# Variants of a minibinder against acyl-coenzyme A thioesterase THEM4

Target sequence (THEM4): MENGLELEFMPSEEHQAFPGMINGGIIGTLLDCHGNWTAAIALMDEQGLEEPPCTVTASYSIKLRRPTPLGVSLIVRSQISKIDGSRVEVEMTLEADDKVCASGSGLFVAVEEGHPAYHRWS

Starting binder sequence (69 residues): SNKRRMFIDSEIVERRGDYVKVRVTVKIIWRDKNGKDREVVRSKIFELPASLVNTSEILLLVLRALGNV

Predicted starting complex, target first:
């Protein structure tokens, strides 16, 4: 399945008004965000939607494999392992300097207006 | 490698003493299953306590507040 999403992210202060910090919590949030966008765009593409659906994280896990350096571009890549209706399983890696610094997997679910989680992130 | 490319940018657009406003823009480009070039751009301004501005925590909080996260 070659319908993953690739993000290049520079966690440097020179392009932003606030600094980038590379700790495990930040990596976890970055992968969570990337996974949600991966799922949303995949569902949009598969279902022929005009707009991305709202997705929420049902579960995810990460493994921190190496220290993630500050000052270089981070490459986050994902692959979709399964789509089952509104449920999307996503595998992810975060690389810096051609080394895998973190990996993760998650289950992301599209929800509709009226669902308790629908309004949480809009 | 991957067909879909994602870009994230953020900037402080206003500082008001106790609060700052941050604009976060996400752009995703890809070629859909029918071979058509597609683009999604979402941009949102967030007002955050100034005490949260000092770290990448601001970026992560804003990313989680984007529509699909």
């Amino acid at each position: 399945m070659e319908n993953g999403l690739e993000l290049e992210f520079m966690p440097s202060e020179e392009h932003q008004a606030f600094p980038g910090m590379i700790n495990g919590g930040i990596i976890g949030t970055l992968l969570d965000c990337h996974g949600n966008w991966t799922a949303a765009i995949a569902l949009m593409d598969e279902q022929g939607l005009e707009e991305p659906p709202c997705t929420v994280t049902a579960s995810y896990s990460i493994k921190l494999r190496r220290p993630t350096p500050l000052g270089v571009s981070l490459i986050v890549r994902s692959q979709i392992s399964k789509i089952d209706g509104s449920r999307v399983e996503v595998e992810m890696t975060l690389e810096a300097d051609d080394k895998v610094c973190a990996s993760g997997s998650g289950l992301f679910v599209a929800v509709e207006e009226g669902h308790p989680a629908y309004h949480r992130w809009s | 490698s991957n067909k879909r490319r994602m870009f994230i940018d953020s900037e402080i657009v206003e500082r008001r003493g106790d609060y700052v406003k941050v604009r976060v823009t996400v752009k995703i480009i890809w070629r859909d299953k029918n071979g058509k070039d597609r683009e999604v751009v979402r941009s949102k301004i967030f007002e955050l306590p100034a005490s949260l501005v000092n770290t990448s925590e601001i970026l992560l909080l804003v990313l989680r507040a984007l529509g699909n996260v």

The site on THEM4 comprised a strand from Leu5 to Phe9, a helix bearing Thr29, His34, Trp37 and Ile41, and flanking segments around His15, Pro52 and Trp121. The binder paired its first strand with the target strand and laid its sheet and helix against the target helix. All structures and outcomes here were predicted by a model, so experiments might show something different.

Each mutant was made from, and compared with, the best design so far. Replacements were carried forward only where stated.

## The binder's helix and sheet

The first mutant, I58L+R64W, altered the binder helix, where Ile58 had no steady contact and Arg64 rested on target Thr29. Checked in silico, it looked about equal to the start. Leu58 also made no lasting contact, and Trp64 only grazed target Thr29 and Asp32, so the larger ring apparently buried little.

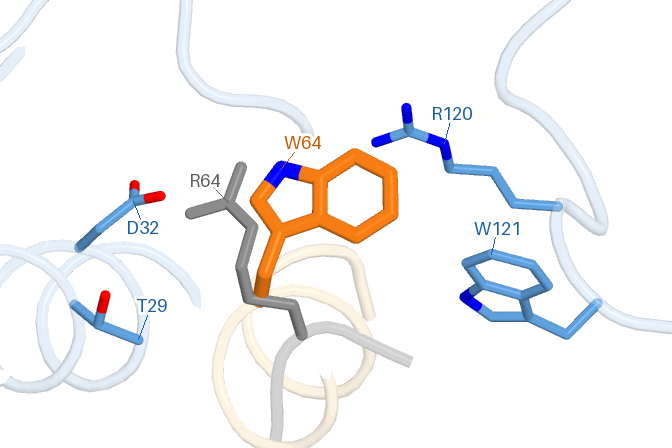
R64W near target Thr29 and Asp32, with the old side chain gray, the new one orange and target residues blue. These views use one predicted model apiece and draw its polar contacts as dashes; only those that persist from model to model count as bonds in the text.

L59D+R64M replaced the helix residues lying against target Phe9 and Thr29. Introducing it gave no real shift in predicted binding. Neither new side chain held a contact, but the binder moved, bringing its Val24 onto target Trp121 and its Asn68 onto target Asn36, perhaps in compensation.

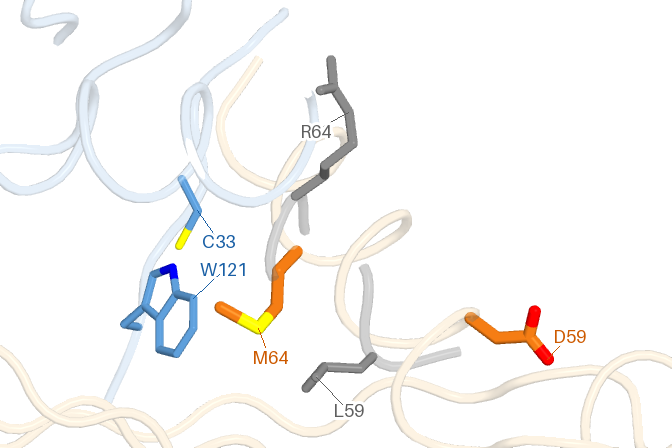
L59D+R64M with target Cys33 and Trp121, the old binder overlaid on the new pose.

M6Y+V26I+R42K changed three sheet residues that all touched target Trp37; Met6 also met target Leu5 and Leu7, and Arg42 target Pro52. With these in place, the binder was predicted to bind worse. It could not be positioned reliably, leaving the responsible replacement unknown.

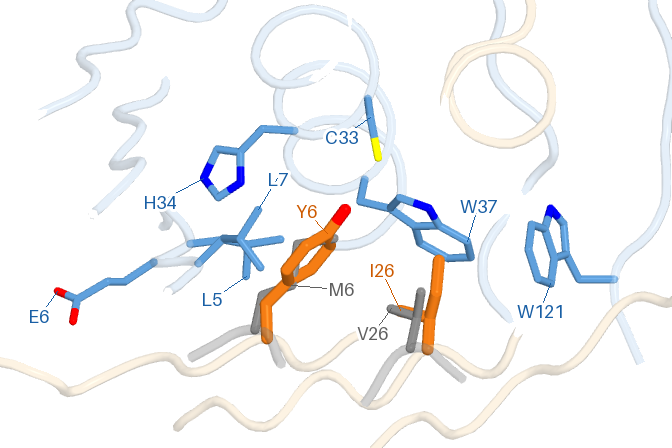
M6Y+V26I near target Leu5, Leu7 and Trp37.

N2T+N68L altered the binder's terminal loops, where Asn2 had no steady partner and Asn68 brushed target Thr55. The computed comparison looked like a draw. Thr2 remained free and Leu68 only skimmed target His119, suggesting that neither side chain contributed much.

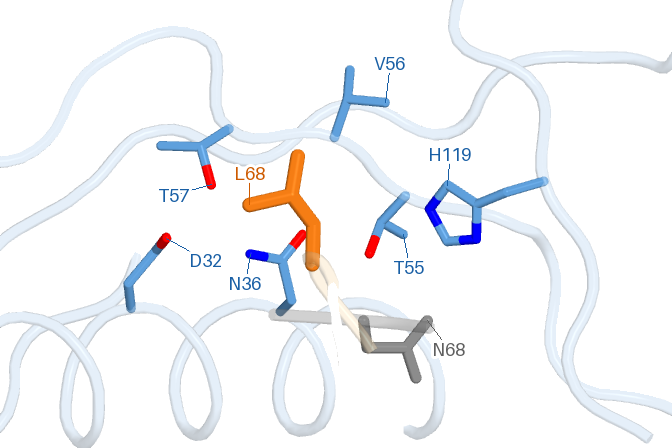
N68L near target Thr55 and His119, the old binder overlaid on the new pose.

D9M+V69I replaced a strand residue without stable contacts and the terminal valine, which lay on target Asn36. This left modelled binding about the same. Met9 found no partner and Ile69 rested on target Thr29 instead, apparently an even trade.

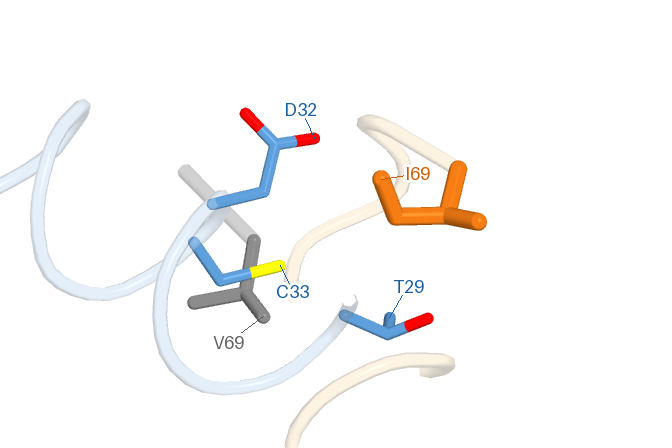
V69I near target Thr29, Asp32 and Cys33, the old binder overlaid on the new pose.

In I28Y+I58V+R64P, binder Ile28 had nestled among target Leu5, Trp37 and Ile41, Ile58 had been free, and Arg64 had touched target Thr29. With these replacements, predicted binding was far worse, and no reliable complex emerged. Tyrosine may have overfilled the hydrophobic cluster, or proline, which lacks a backbone NH, may have disrupted the helix.

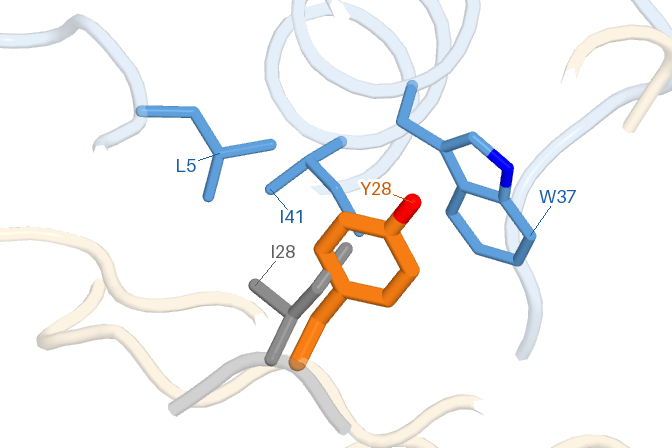
I28Y among target Leu5, Trp37 and Ile41.

## The paired strands

R4T+M6L+R64D removed binder Arg4, which formed a salt bridge with target Asp45 and touched target Asn3, Leu5 and Ile41. It also replaced Met6, on target Leu5, Leu7 and Trp37, and Arg64, on target Thr29. In silico, it looked like a downgrade. The pose shifted: Leu6 kept methionine's partners, Thr4 reached target Met1 and Gly4 but lost the salt bridge, and Asp64 held no contact. No single cause could be separated.

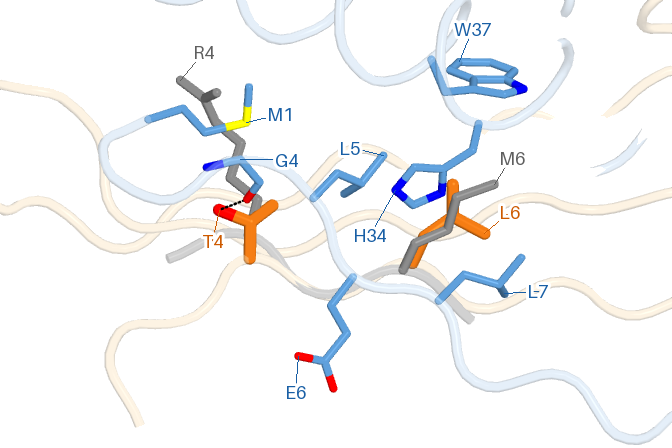
R4T+M6L near target Met1, Gly4, Leu5, Leu7 and Trp37.

R4S+N68I replaced the same Arg4, along with the asparagine that brushed target Thr55. Introducing the pair produced no clear change in predicted binding. Ser4 kept target Leu5 and the backbone hydrogen bond to target Glu6, while Ile68 had no stable partner. The salt bridge thus seemed dispensable, although a shifted pose added possibly offsetting contacts with target Met1, His34 and Trp121.

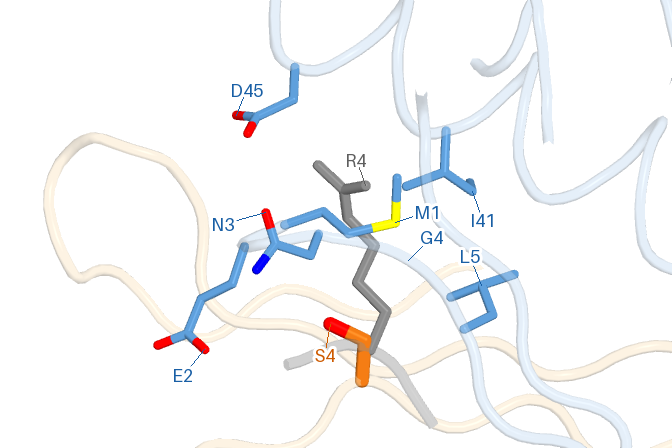
R4S near target Asn3, Leu5, Ile41 and Asp45.

K3R+I8V changed binder Lys3, which grazed target Gly4, and Ile8, which leaned on target Leu7. With both in place, the binder was expected to bind better, and they were carried forward. Val8 kept the leucine contact, binder Val24 gained target Trp121, and Arg3 formed a salt bridge with target Glu6. That attraction plausibly outweighed repulsion from nearby target Arg77, though K3R was not tested alone.

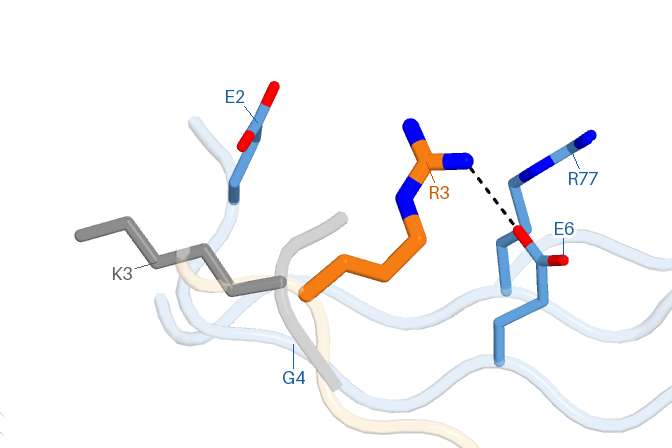
K3R near target Gly4, Glu6 and Arg77.

## The flanks of the site and the central sheet

T55Y+S56A altered the start of the binder helix, where Thr55 lay on target His15 and Ser56 skimmed target Phe18. Checked computationally, it looked worse. Tyr55 touched target Glu14 and His15 and hydrogen-bonded to the former's backbone, while Ala56 was free. However, the binder shifted and lost packing against target Leu7, Phe9 and Ile26, probably a greater cost than the local gain.

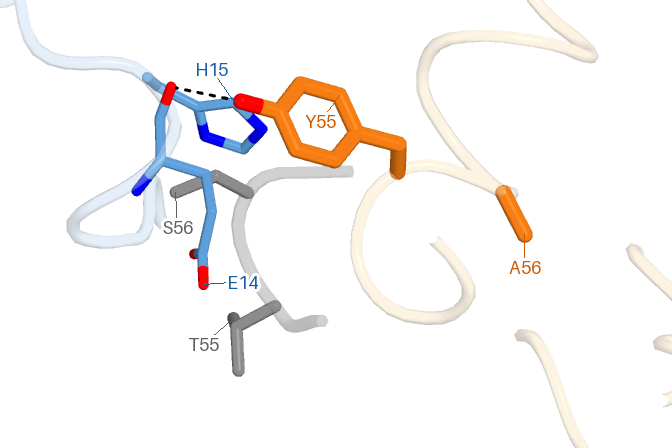
T55Y+S56A near target Glu14 and His15, the old binder overlaid on the new pose.

G67S+V69Q changed the helix's other end, where Gly67 lightly touched target Thr29, Asp32 and Cys33, and Val69 now rested on target Cys33 and Trp121. The result was essentially unchanged predicted binding. Ser67 grazed target Cys33 and Gln69 settled on target Trp37, suggesting an adaptable tail.

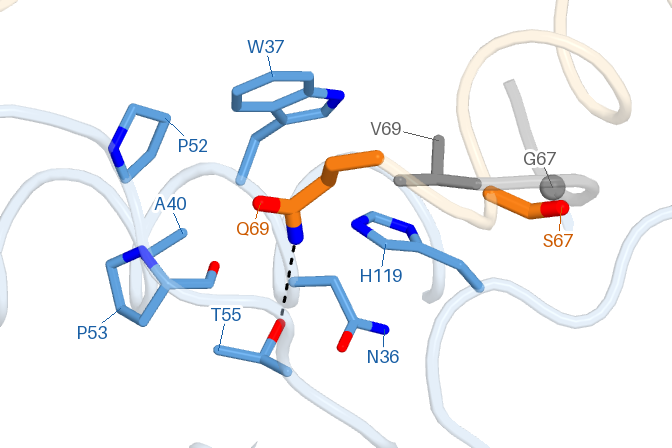
G67S+V69Q near target Asn36 and Trp37, the old binder overlaid on the new pose.

In S1Y+V24I+I28Y, binder Ser1 had brushed target Glu2, Val24 had met target Trp121, and Ile28 had sat among target Leu5, Trp37 and Ile41. This mutant was predicted to bind far worse and had no dependable pose. A second large loss involving I28Y pointed to a space too tight for tyrosine, although neither mutant isolated it.

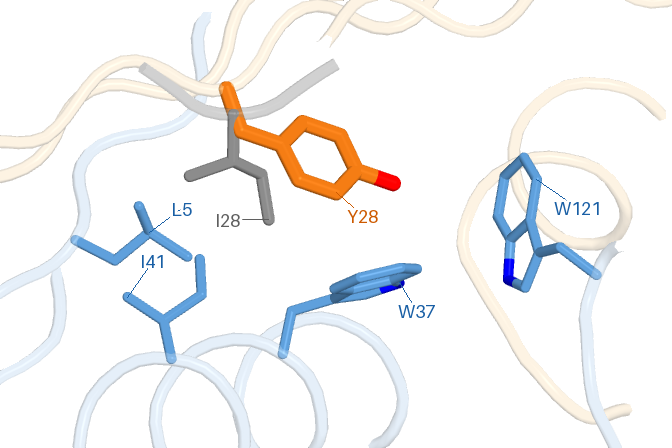
I28Y with target Leu5, Trp37, Ile41 and Trp121.

L48M+I58Y replaced two binder residues without steady target contacts, in the third strand and the helix. In silico, it looked like a large upgrade, and both replacements were kept. Met48 remained free, whereas Tyr58 lay against target His15. The binder backbone also gained hydrogen bonds, from Val53 to target His15 and from Leu66 to target Trp37. The aromatic ring probably spanned a gap that isoleucine and leucine had not, though an indirect role for Met48 remained possible.

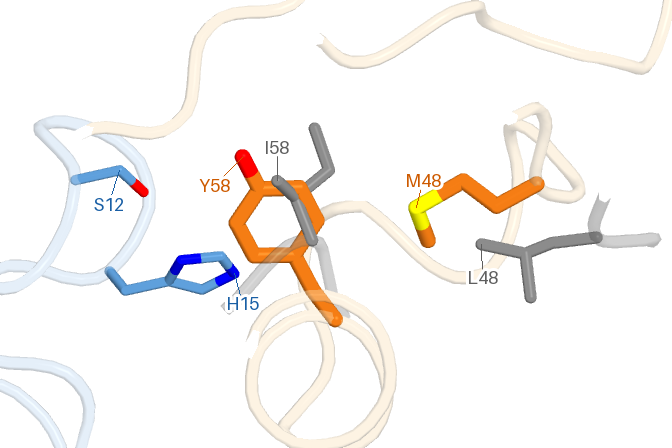
L48M+I58Y with target Ser12 and His15.

## The target strand and its neighbouring helix

R4Q+L63A replaced binder Arg4, still bridged to target Asp45, and Leu63, which lay on target Phe9 and Leu30. Introducing it brought a decline in predicted binding. Gln4 hydrogen-bonded to the target backbone at Glu2 and Gly4, and Ala63 touched target Thr29 and Leu30 but no longer Phe9. Since serine had been tolerated at position 4, lost hydrophobic bulk at 63 seemed the likelier cause.

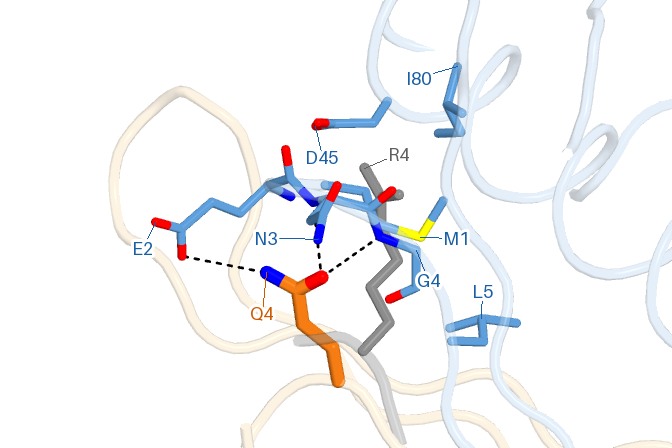
R4Q near target Glu2, Gly4 and Asp45.

M6H+V8I+S51E changed binder Met6, on target Leu5, Leu7 and Trp37; Val8, on target Leu7 and Phe9; and the unengaged Ser51. With these in place, modelled binding was better, and all three were carried forward. His6 kept methionine's partners, added target Cys33 and His34, and hydrogen-bonded to the latter. Ile8 matched valine's contacts and Glu51 made none, so the gain plausibly came from a compact ring able both to pack and to hydrogen-bond.

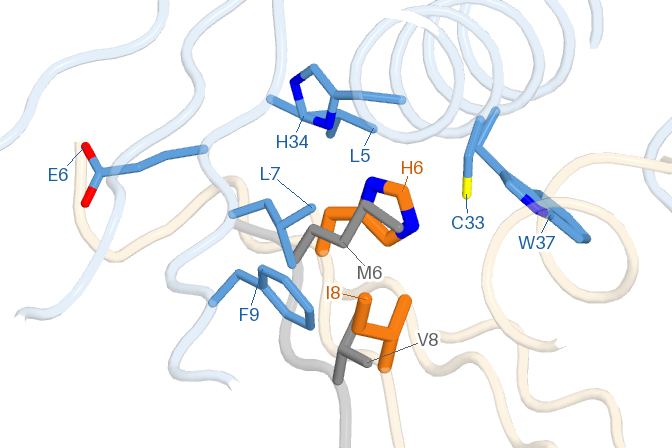
M6H+V8I near target Leu7, Phe9, Cys33, His34 and Trp37.

## Around target His15, His34 and Trp37

Y58E+L66Y replaced binder Tyr58, on target His15, and Leu66, whose backbone bonded to target Trp37. Computationally, it looked like a large downgrade. Tyr66 preserved that bond, and Glu58 touched and hydrogen-bonded to target His15, but binder Val53 lost its own bond to that histidine. A polar contact apparently could not stand in for the ring, though Tyr66 may also have contributed.

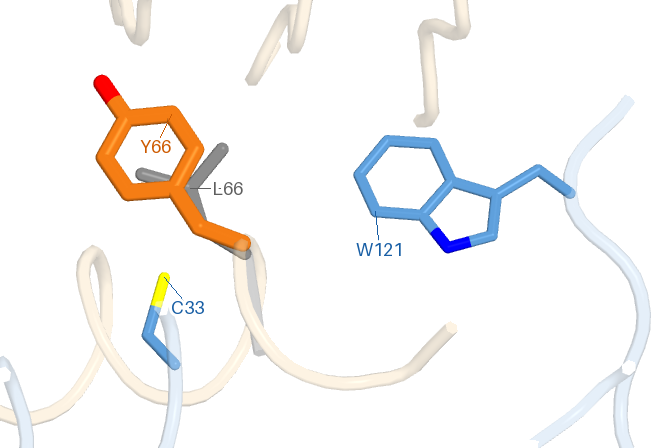
L66Y near target Cys33 and Trp121.

V26M+Y58K changed binder Val26, on target Trp37 and Trp121, and the tyrosine on target His15. It produced a steep decline in predicted binding. In a shifted pose, Met26 added target Cys33, but Lys58 held no contact, the binder's Val53 bond disappeared, and its Asn68 left target His119 and Trp121. Losing the ring was a likely cause, possibly compounded by methionine's length.

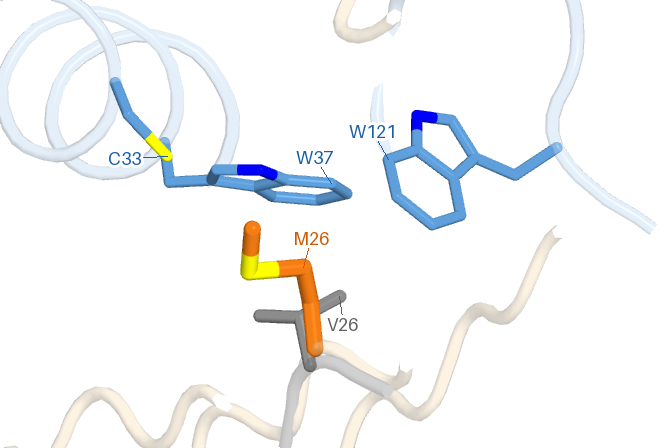
V26M near target Cys33, Trp37 and Trp121.

H6M+R64G removed binder His6, bonded to target His34, and Arg64, which now only grazed target Thr29. With this pair, the binder was expected to bind far worse. Met6 retained target Leu5, Leu7 and Trp37 but lost Cys33 and His34, while Gly64 brushed target Ile26 and Thr29. This supported a role for the histidine, although glycine could also have loosened the binder helix.

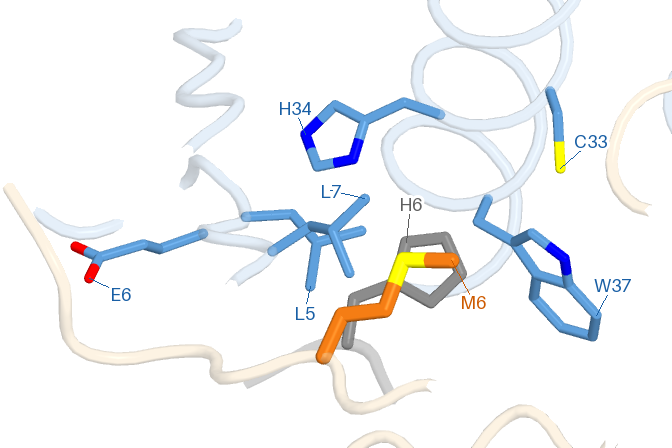
H6M near target Leu7, Cys33, His34 and Trp37.

V40Y+Y58K replaced binder Val40, on target Met44 and Pro52, and Tyr58, on target His15. Checked in silico, it looked far worse. Tyr40 exchanged target Met44 for Trp37, Lys58 found no partner, and binder Val53 again lost its hydrogen bond. All three mutants that removed Tyr58 shared that loss and a large decline, suggesting a common cause.

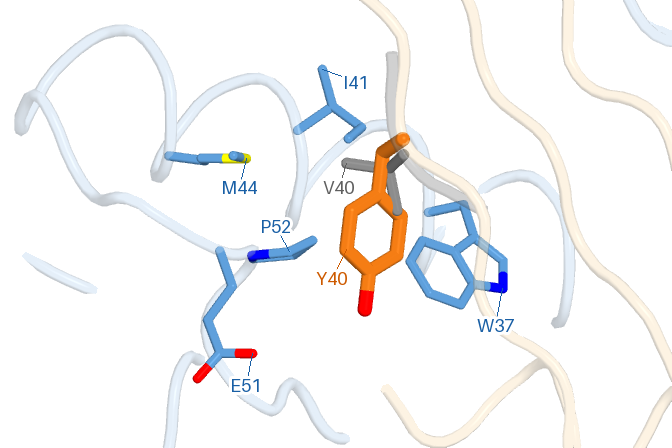
V40Y near target Trp37, Met44 and Pro52.

## The interface as a whole

The best design overall carried K3R+M6H+L48M+S51E+I58Y, position 8 having returned to isoleucine. It was predicted to bind far better than the start, with a confidently modelled interface.

Final binder sequence: SNRRRHFIDSEIVERRGDYVKVRVTVKIIWRDKNGKDREVVRSKIFEMPAELVNTSEYLLLVLRALGNV

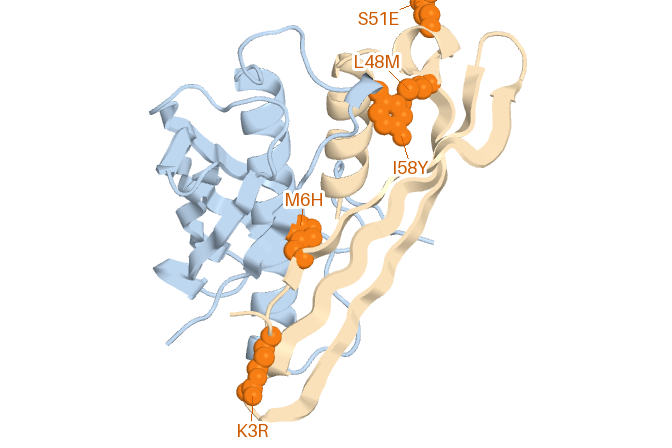
The final complex, with the target pale blue, the binder pale orange and side chains that differ from the start as orange spheres.

The predictions favored a binder that engaged two target histidines: His15, through tyrosine at binder position 58 and the backbone of Val53, and His34, through histidine at position 6. These assignments were inferred from combined replacements. Both sat around a foundation of backbone pairing with target Glu6 and hydrophobic packing, with binder Ile8 and Leu63 on target Phe9, and binder Val26, Ile28, Trp30 and Val40 along target Trp37, Ile41 and Met44. Arginine at position 3 accompanied a gain, although its salt bridge was absent from the final model.

The predictions tolerated several changes at binder positions 67 to 69. They disfavored mutants with a charged residue at 58, tyrosine at 28, alanine at 63, or poor helix formers (proline, glycine or aspartate) at 64, as well as a bulky loop replacement at 55 that came with lost hydrophobic packing.